# A minibinder against a Hyphomicrobiales transcriptional regulator

The target is a transcriptional regulator from Hyphomicrobiales, or possibly one domain of it.

Target sequence: MNRFEFIDRTHINPQTLEVWLQEEWLLPNAASTDMEFSDIDVARAALILDLKERLGVNDEGVGVILHLVDQVHGLRQFAASLMSTTSDEAIGKVGSSQL

Starting binder: QEIFFSASDLYAFLPIYILFADDDDDDEDLSARFDSDTNTLYVTKNGVEYKYKASFDFENEKTPIYLSEEKLKELAKRIKRYLDFL

Modelled complex:
Amino acid sequence: MNRFEFIDRTHINPQTLEVWLQEEWLLPNAASTDMEFSDIDVARAALILDLKERLGVNDEGVGVILHLVDQVHGLRQFAASLMSTTSDEAIGKVGSSQL
Amino acid sequence: QEIFFSASDLYAFLPIYILFADDDDDDEDLSARFDSDTNTLYVTKNGVEYKYKASFDFENEKTPIYLSEEKLKELAKRIKRYLDFL
Repeated sequence: MNRFEFIDRTHINPQTLEVWLQEEWLLPNAASTDMEFSDIDVARAALILDLKERLGVNDEGVGVILHLVDQVHGLRQFAASLMSTTSDEAIGKVGSSQL
Repeated sequence: QEIFFSASDLYAFLPIYILFADDDDDDEDLSARFDSDTNTLYVTKNGVEYKYKASFDFENEKTPIYLSEEKLKELAKRIKRYLDFL
């Protein structure tokens, strides 16, 4: 989805979106000439709003939590990959330092 | 009881807490306590205790995240829901 559709779905104002992109709190696909937002980006924006509005986390804390979330995601993906390798799939990831 | 966490404490504890909170309810016992005298988090899962020492050398130490035990559980559940969406 484009930037305008993303703002409409998330109800964040355009100025807030600019700040979150600058802080790298949102990481939309930048492979195209225009930013492409996905349902993952909508879910991440919802997480950021819950951290700030419901849990009262300050801006520095949000950055730390998102960094930790990304690390946990990588670890969960790696661990899941290891468990599924007993299901007869070739293992290119076991010798990788990717986490 | 309220637990005060720095950014470095949250960085050390939250991934483990989230992983343990995803366990089955029937056979698993998950609890946590923080010893502020030793800066040590004790996590108990299925009768096995794990120790995790907090660090205060993290760059973000001057702007700590203040979370009660209840808010920490809410944070972990919210993050777990996000990770399951991915």

All structures and mutation effects here come from computational prediction, not measurement.

## The binder helices facing target L68 to R76

Round 1. After P15E+L19F+K71G+L83R, the binder is predicted to hold the target more loosely than its parent, the starting design. In the parent, P15 in helix 1 rests on target V72, and L83 in helix 2 lies against target V72, H73 and R76. The variant cannot be placed reliably. Charges beside a hydrophobic valine may be costly, and the parent stays.

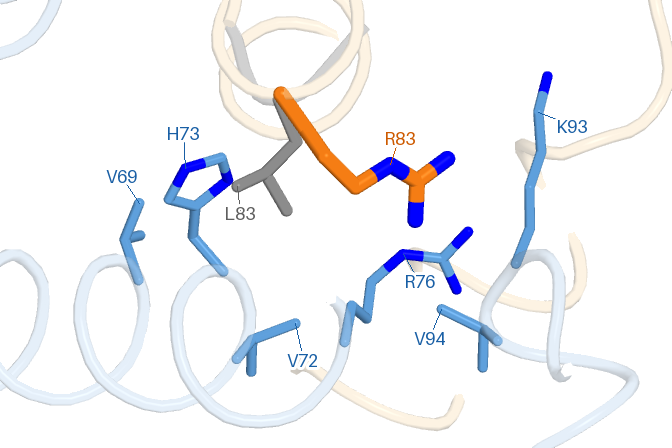
L83R near target V69, V72, H73 and R76, with the old side chain gray, the new one orange and target residues blue. These views use one predicted model apiece and draw its polar contacts as dashes; the text follows the consensus of the predictions, so the two can differ.

Round 2. Engineered into the parent, P15V+I18V+A21M+K51S greatly tightens predicted binding. The binder shifts: position 15 moves from target V72 to L75, V18 picks up target V72, and binder L19 and Y52 also reach target L75. Positions 21 and 51 remain off the interface. Removing a helical proline may let helix 1 cover this hydrophobic patch better. All four mutations pass into the new parent.

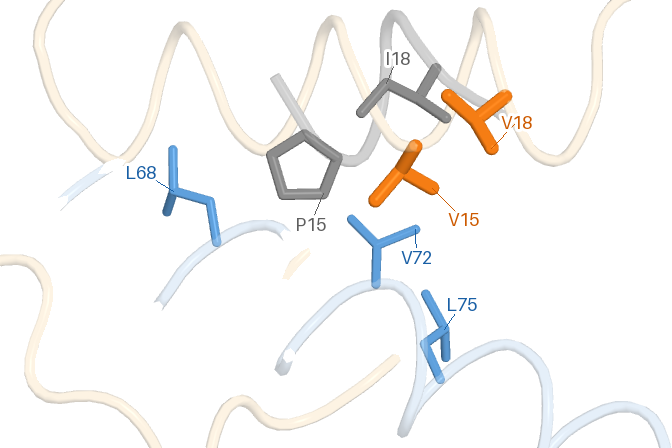
P15V+I18V with target L68, V72 and L75.

Round 3. In silico, the L10A+Y52P+E61D+I79L variant's affinity falls far below the parent's. In a shifted pose, A10 only grazes target L68, P52 loses target L75 and F78, and D61 loses target V64. L79 adds target L47 and I65 to its contact with V69, but shorter side chains elsewhere and a proline in strand 4 probably outweigh that.

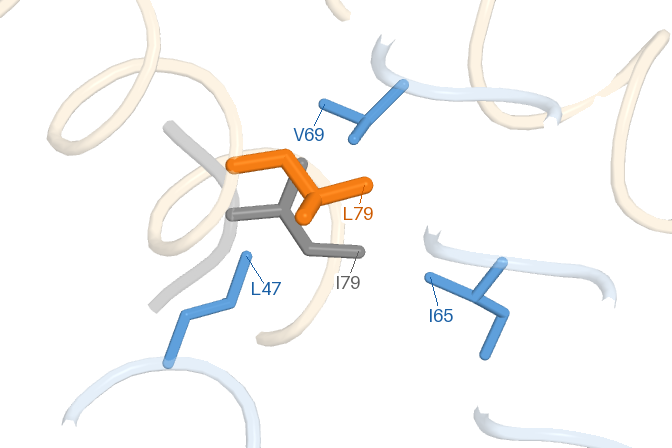
I79L with target L47, I65 and V69.

Round 4. The computed effect of L10A+F58W+L83Q on binding, judged against the parent, is a large reduction. The binder moves, and its positions 10, 14 and 58 all leave target L68, with W58 settling on target V64 and H67. Q83 hydrogen-bonds to target R76 but gives up H73. Uncovering target L68 is a plausible cost, although L10A is never tested alone.

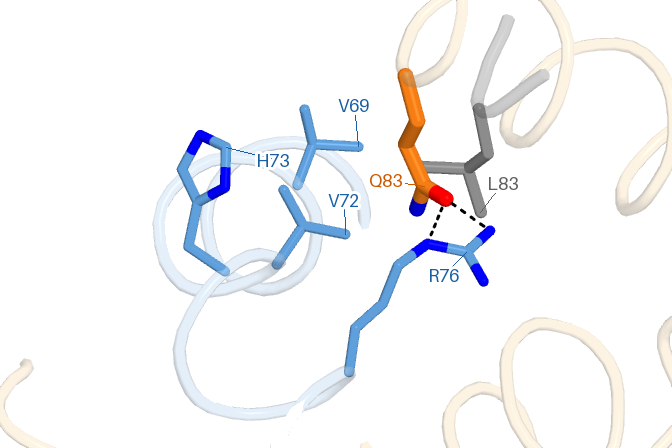
L83Q with target V69, V72, H73 and R76.

## Strands 4 and 5 and their connecting loop

Round 5. The complex with the binder bearing D26E+V48K+Y50M+F56Y is predicted to be tighter than the parent's. Only loop position 56 touches the target steadily, and both rings lie against target H67 and Q71. Tyrosine's hydroxyl may suit these polar neighbors, but the unchanged contacts do not explain the gain. This variant becomes the parent.

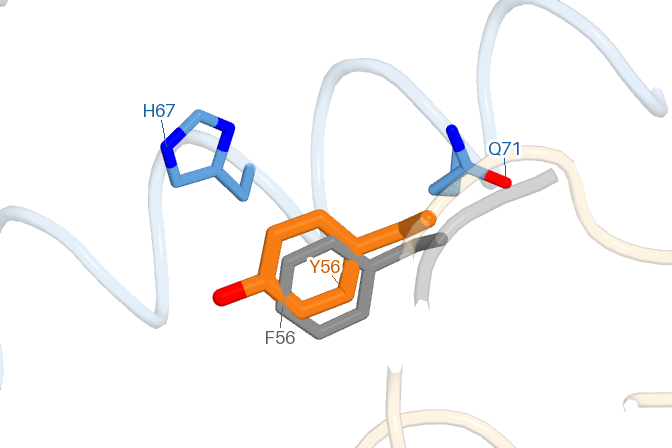
F56Y beside target H67 and Q71.

Round 6. After V18I+Y52R+Y56F, the binder is expected to grip the target more loosely than the parent does. I18 still just brushes target V72, R52 takes over the tyrosine's contacts with target L75 and F78, and F56 keeps target H67 and Q71. Two of the mutations undo inherited changes, but the contacts offer no clear cause.

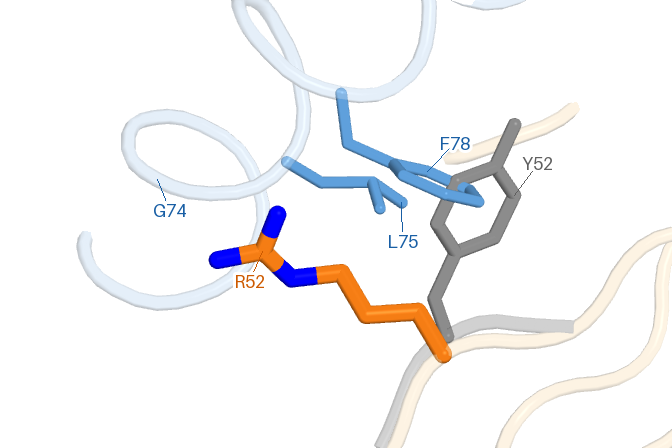
Y52R near target G74, L75 and F78, with the old binder overlaid on the new pose.

Round 7. Introduced into the parent, Y56S+T63I+I65D+L83Q greatly loosens predicted binding, and no dependable pose emerges. The parent's I65, in strand 5, sits on target V64 and I65, a nonpolar surface where aspartate would likely pay to shed its water. The variant also removes the ring beside target H67 and Q71 and the leucine on target V72, so the cost may be shared.

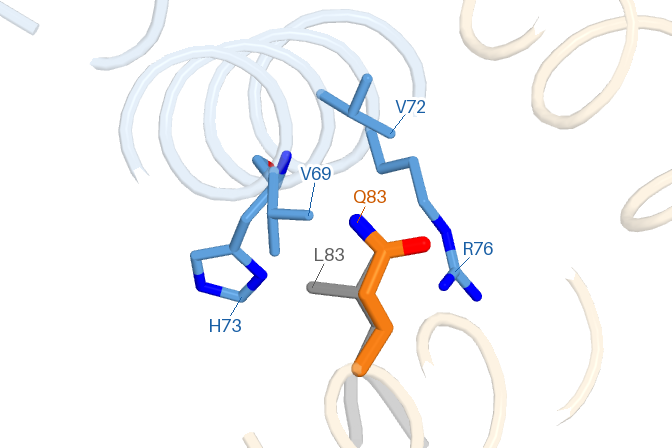
L83Q beside target V69, V72, H73 and R76.

Round 8. The L19Y+Y52V+T63K+L86Q variant's modelled affinity declines relative to the parent's. Y19 gains a hydrogen bond to the backbone of target V72, and K63 forms a salt bridge with target E60. However, K63 leaves target V64, Q86 leaves target I40, and V52 offers target L75 and F78 a smaller side chain. The new polar bonds may not repay the lost hydrophobic packing.

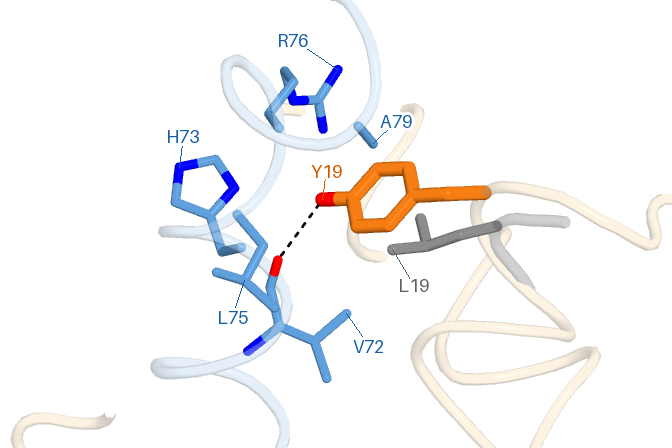
L19Y with target V72, L75, R76 and A79.

Round 9. Judged against the parent, the predicted effect of Y11K+Y52A+I65H is a steep drop in binding. The variant's placement is uncertain, so only the old contacts can be read: Y11 on target Q71 and V72, Y52 on target L75 and F78, and binder I65 on target V64 and I65. Charged, small and polar replacements probably weaken these patches together.

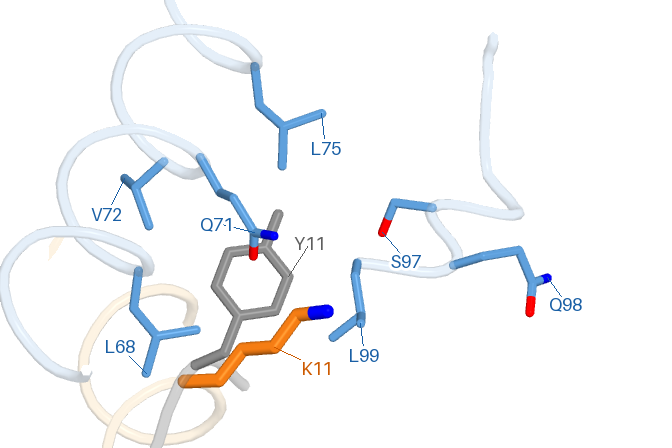
Y11K with target L68, Q71, V72 and L75.

## The helical faces and their neighbors

Round 10. With E61K+L67F+I79F, the modelled complex is likely far looser than with the parent. K61 loses target V64, while F67 remains at the margin of target L55 and V57. F79 keeps target V69 and reaches target I65, but binder L75 loses its hold on that same isoleucine. The ring may disturb how helix 2 sits.

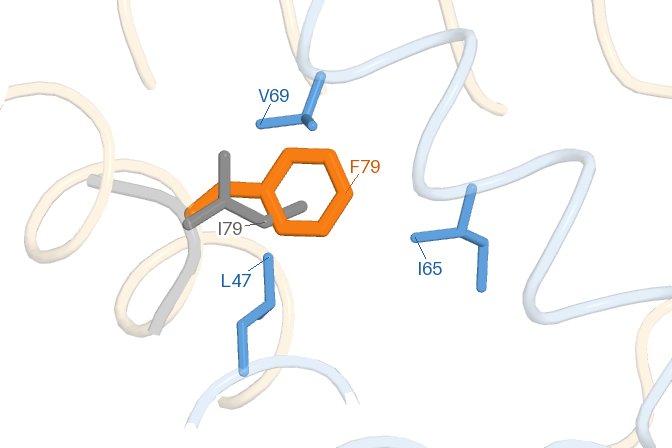
I79F with target L47, I65 and V69.

Round 11. After F4P+A12P+F13Y, the binder is predicted to hold the target more tightly than the parent does. Position 4 in strand 1 and positions 12 and 13 in helix 1 make no lasting target contact before or after. Binder I65 does gain target G61, so the benefit may come indirectly from a small adjustment of the fold. All three mutations are carried forward.

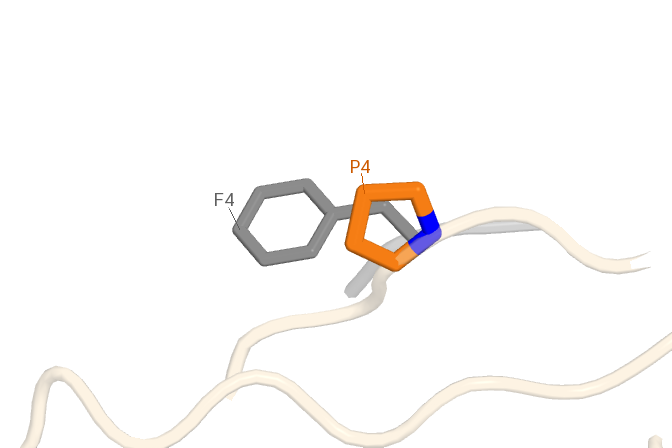
F4P, with no target residue near enough to draw.

Round 12. Built into the parent, L14F+L41Y+K71L+L83A sharply weakens computed binding and leaves the pose unresolved. In the parent, L14 covers target L68, K71 hydrogen-bonds to the backbone of target L55, and L83 rests on target V72 and H73. A leucine side chain cannot make the lysine's bond, and alanine offers little packing surface. Either could contribute, as could the added rings.

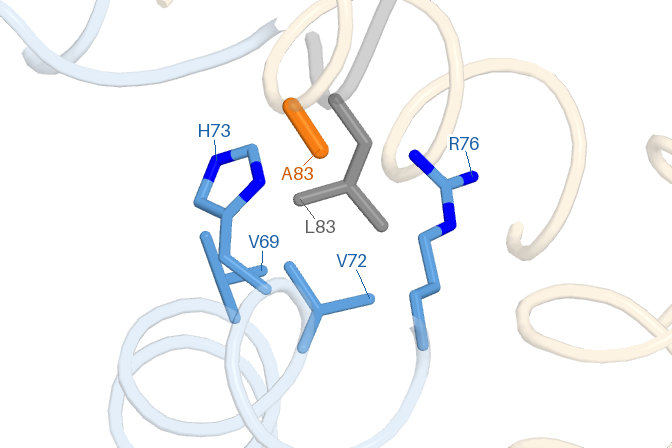
L83A with target V69, V72, H73 and R76.

Round 13. In silico, the Y11L+S55H+F58T+Y82W variant's affinity declines from the parent's. L11 keeps target L68 but loses Q71 and V72, and T58 leaves target L68. Hydrogen bonds also disappear, from position 55 to target Q71 and from position 82 to target R44, and W82 no longer reaches target V69. Every mutation gives something up, so none can be singled out.

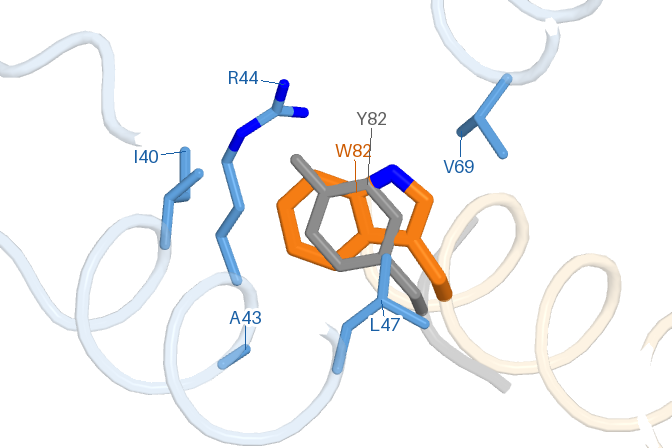
Y82W with target A43, R44, L47 and V69.

Round 14. The predicted effect of Y52K+S55A+Y56F+L83F on binding, judged against the parent, is neutral. K52 still lies on target L75 and F78, presumably through its aliphatic stem, and F56 keeps target H67 and Q71. F83 retains target V72 and H73 and adds V69, which may offset losses such as the hydrogen bond from S55 to target Q71. The parent is kept.

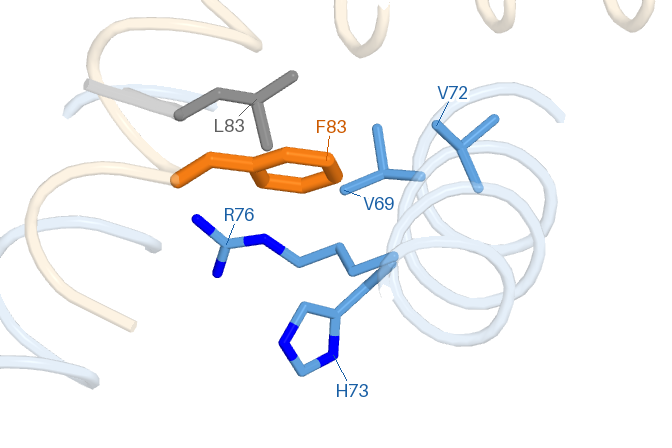
L83F with target V69, V72, H73 and R76.

## Strand 5 and helix 2

Round 15. The complex formed with A7M+F58N+I65W is expected to be much looser than the parent's, and no trustworthy arrangement is found. Binder I65 ordinarily fits against target G61, V64 and I65, where tryptophan may be a poor match in shape. F58N also strips a ring from target L68, while A7M adds bulk nearby.

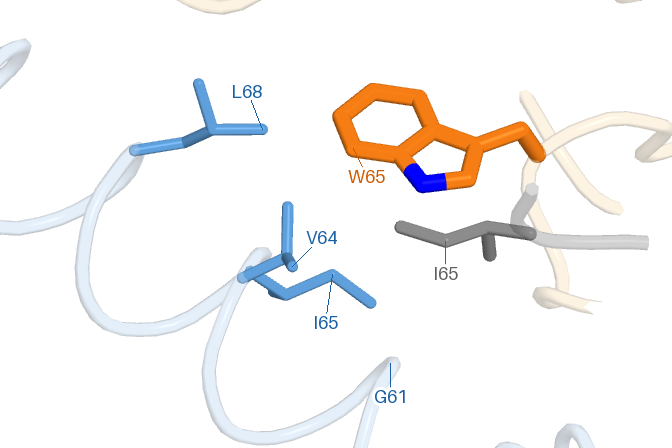
Binder I65W with target G61, V64, I65 and L68.

Round 16. After A54K+I65V+E74R+L75I, the binder's predicted hold is far looser than the parent's. In a shifted pose, binder V65 loses steady contact altogether, and I75 keeps target L55 but not target I65. R74 brings a positive charge close to target R54. Reduced packing and charge repulsion may both contribute.

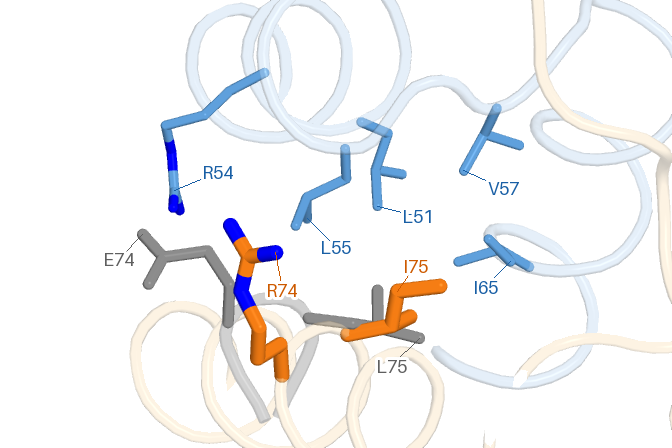
Binder L75I+E74R with target L51, R54, L55 and I65.

Round 17. Engineered into the parent, K71I+I79W+Y82T+F85N greatly loosens modelled binding, with no reliable pose to inspect. The parent's I79 meets target V69, Y82 spans target A43, R44, L47 and V69, and F85 covers target D39, I40 and A43. Removing both rings, reshaping position 79 and losing K71's hydrogen bond to target L55 probably unseats helix 2.

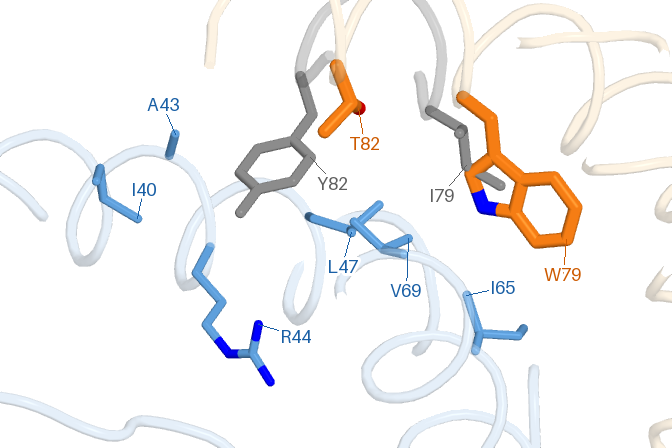
Y82T+I79W with target A43, R44, L47, I65 and V69.

## The whole interface

The best design is the round 11 variant, which combines the mutations of rounds 2, 5 and 11 and is predicted to bind far better than the starting binder.

Final binder: QEIPFSASDLYPYLVIYVLFMDDDDEDEDLSARFDSDTNTLYVTKNGKEMSYKASYDFENEKTPIYLSEEKLKELAKRIKRYLDFL

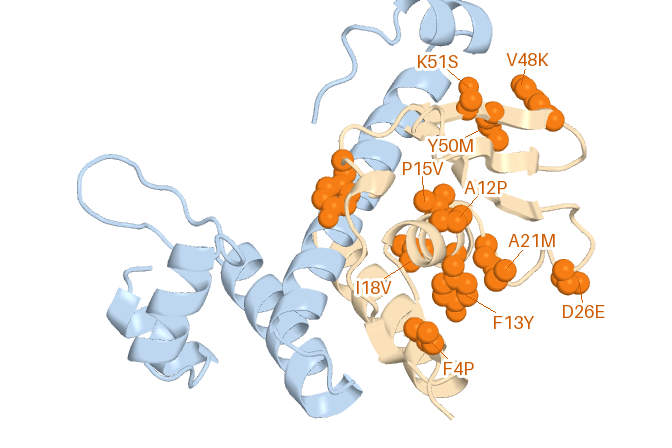
The final complex, with the target pale blue, the binder pale orange and side chains that differ from the start as orange spheres.

The predictions favor continuous hydrophobic cover along the target helix from V64 to F78. Because mutations always come in groups, preferences at single positions are inferences. In binder helix 1, L10 and L14 cover target L68, Y11 spans target L68, Q71 and V72, and aliphatic V15 and L19 meet target L75. Binder position 52 appears to need a long or aromatic side chain for target L75 and F78, though length alone is no guarantee. Rings at binder 56 and 58 cover target H67, Q71 and L68.

Isoleucine is favored at binder 65 and 79, where every replacement belongs to a variant with much weaker predicted binding. Helix 2 also supplies K71 for the backbone of target L55, L75 for target L55 and I65, R78 for a salt bridge to target D50, and aromatic Y82 and F85 for the target helix around A43. Binder position 83 suits a large hydrophobic residue, leucine or phenylalanine.

The predictions argue against shrinking these anchors, putting polar or charged residues at binder 65 or 83, adding positive charge near target R54, and trading hydrophobic packing for new polar bonds. They favor keeping the anchors while adjusting helix 1 and positions away from the interface.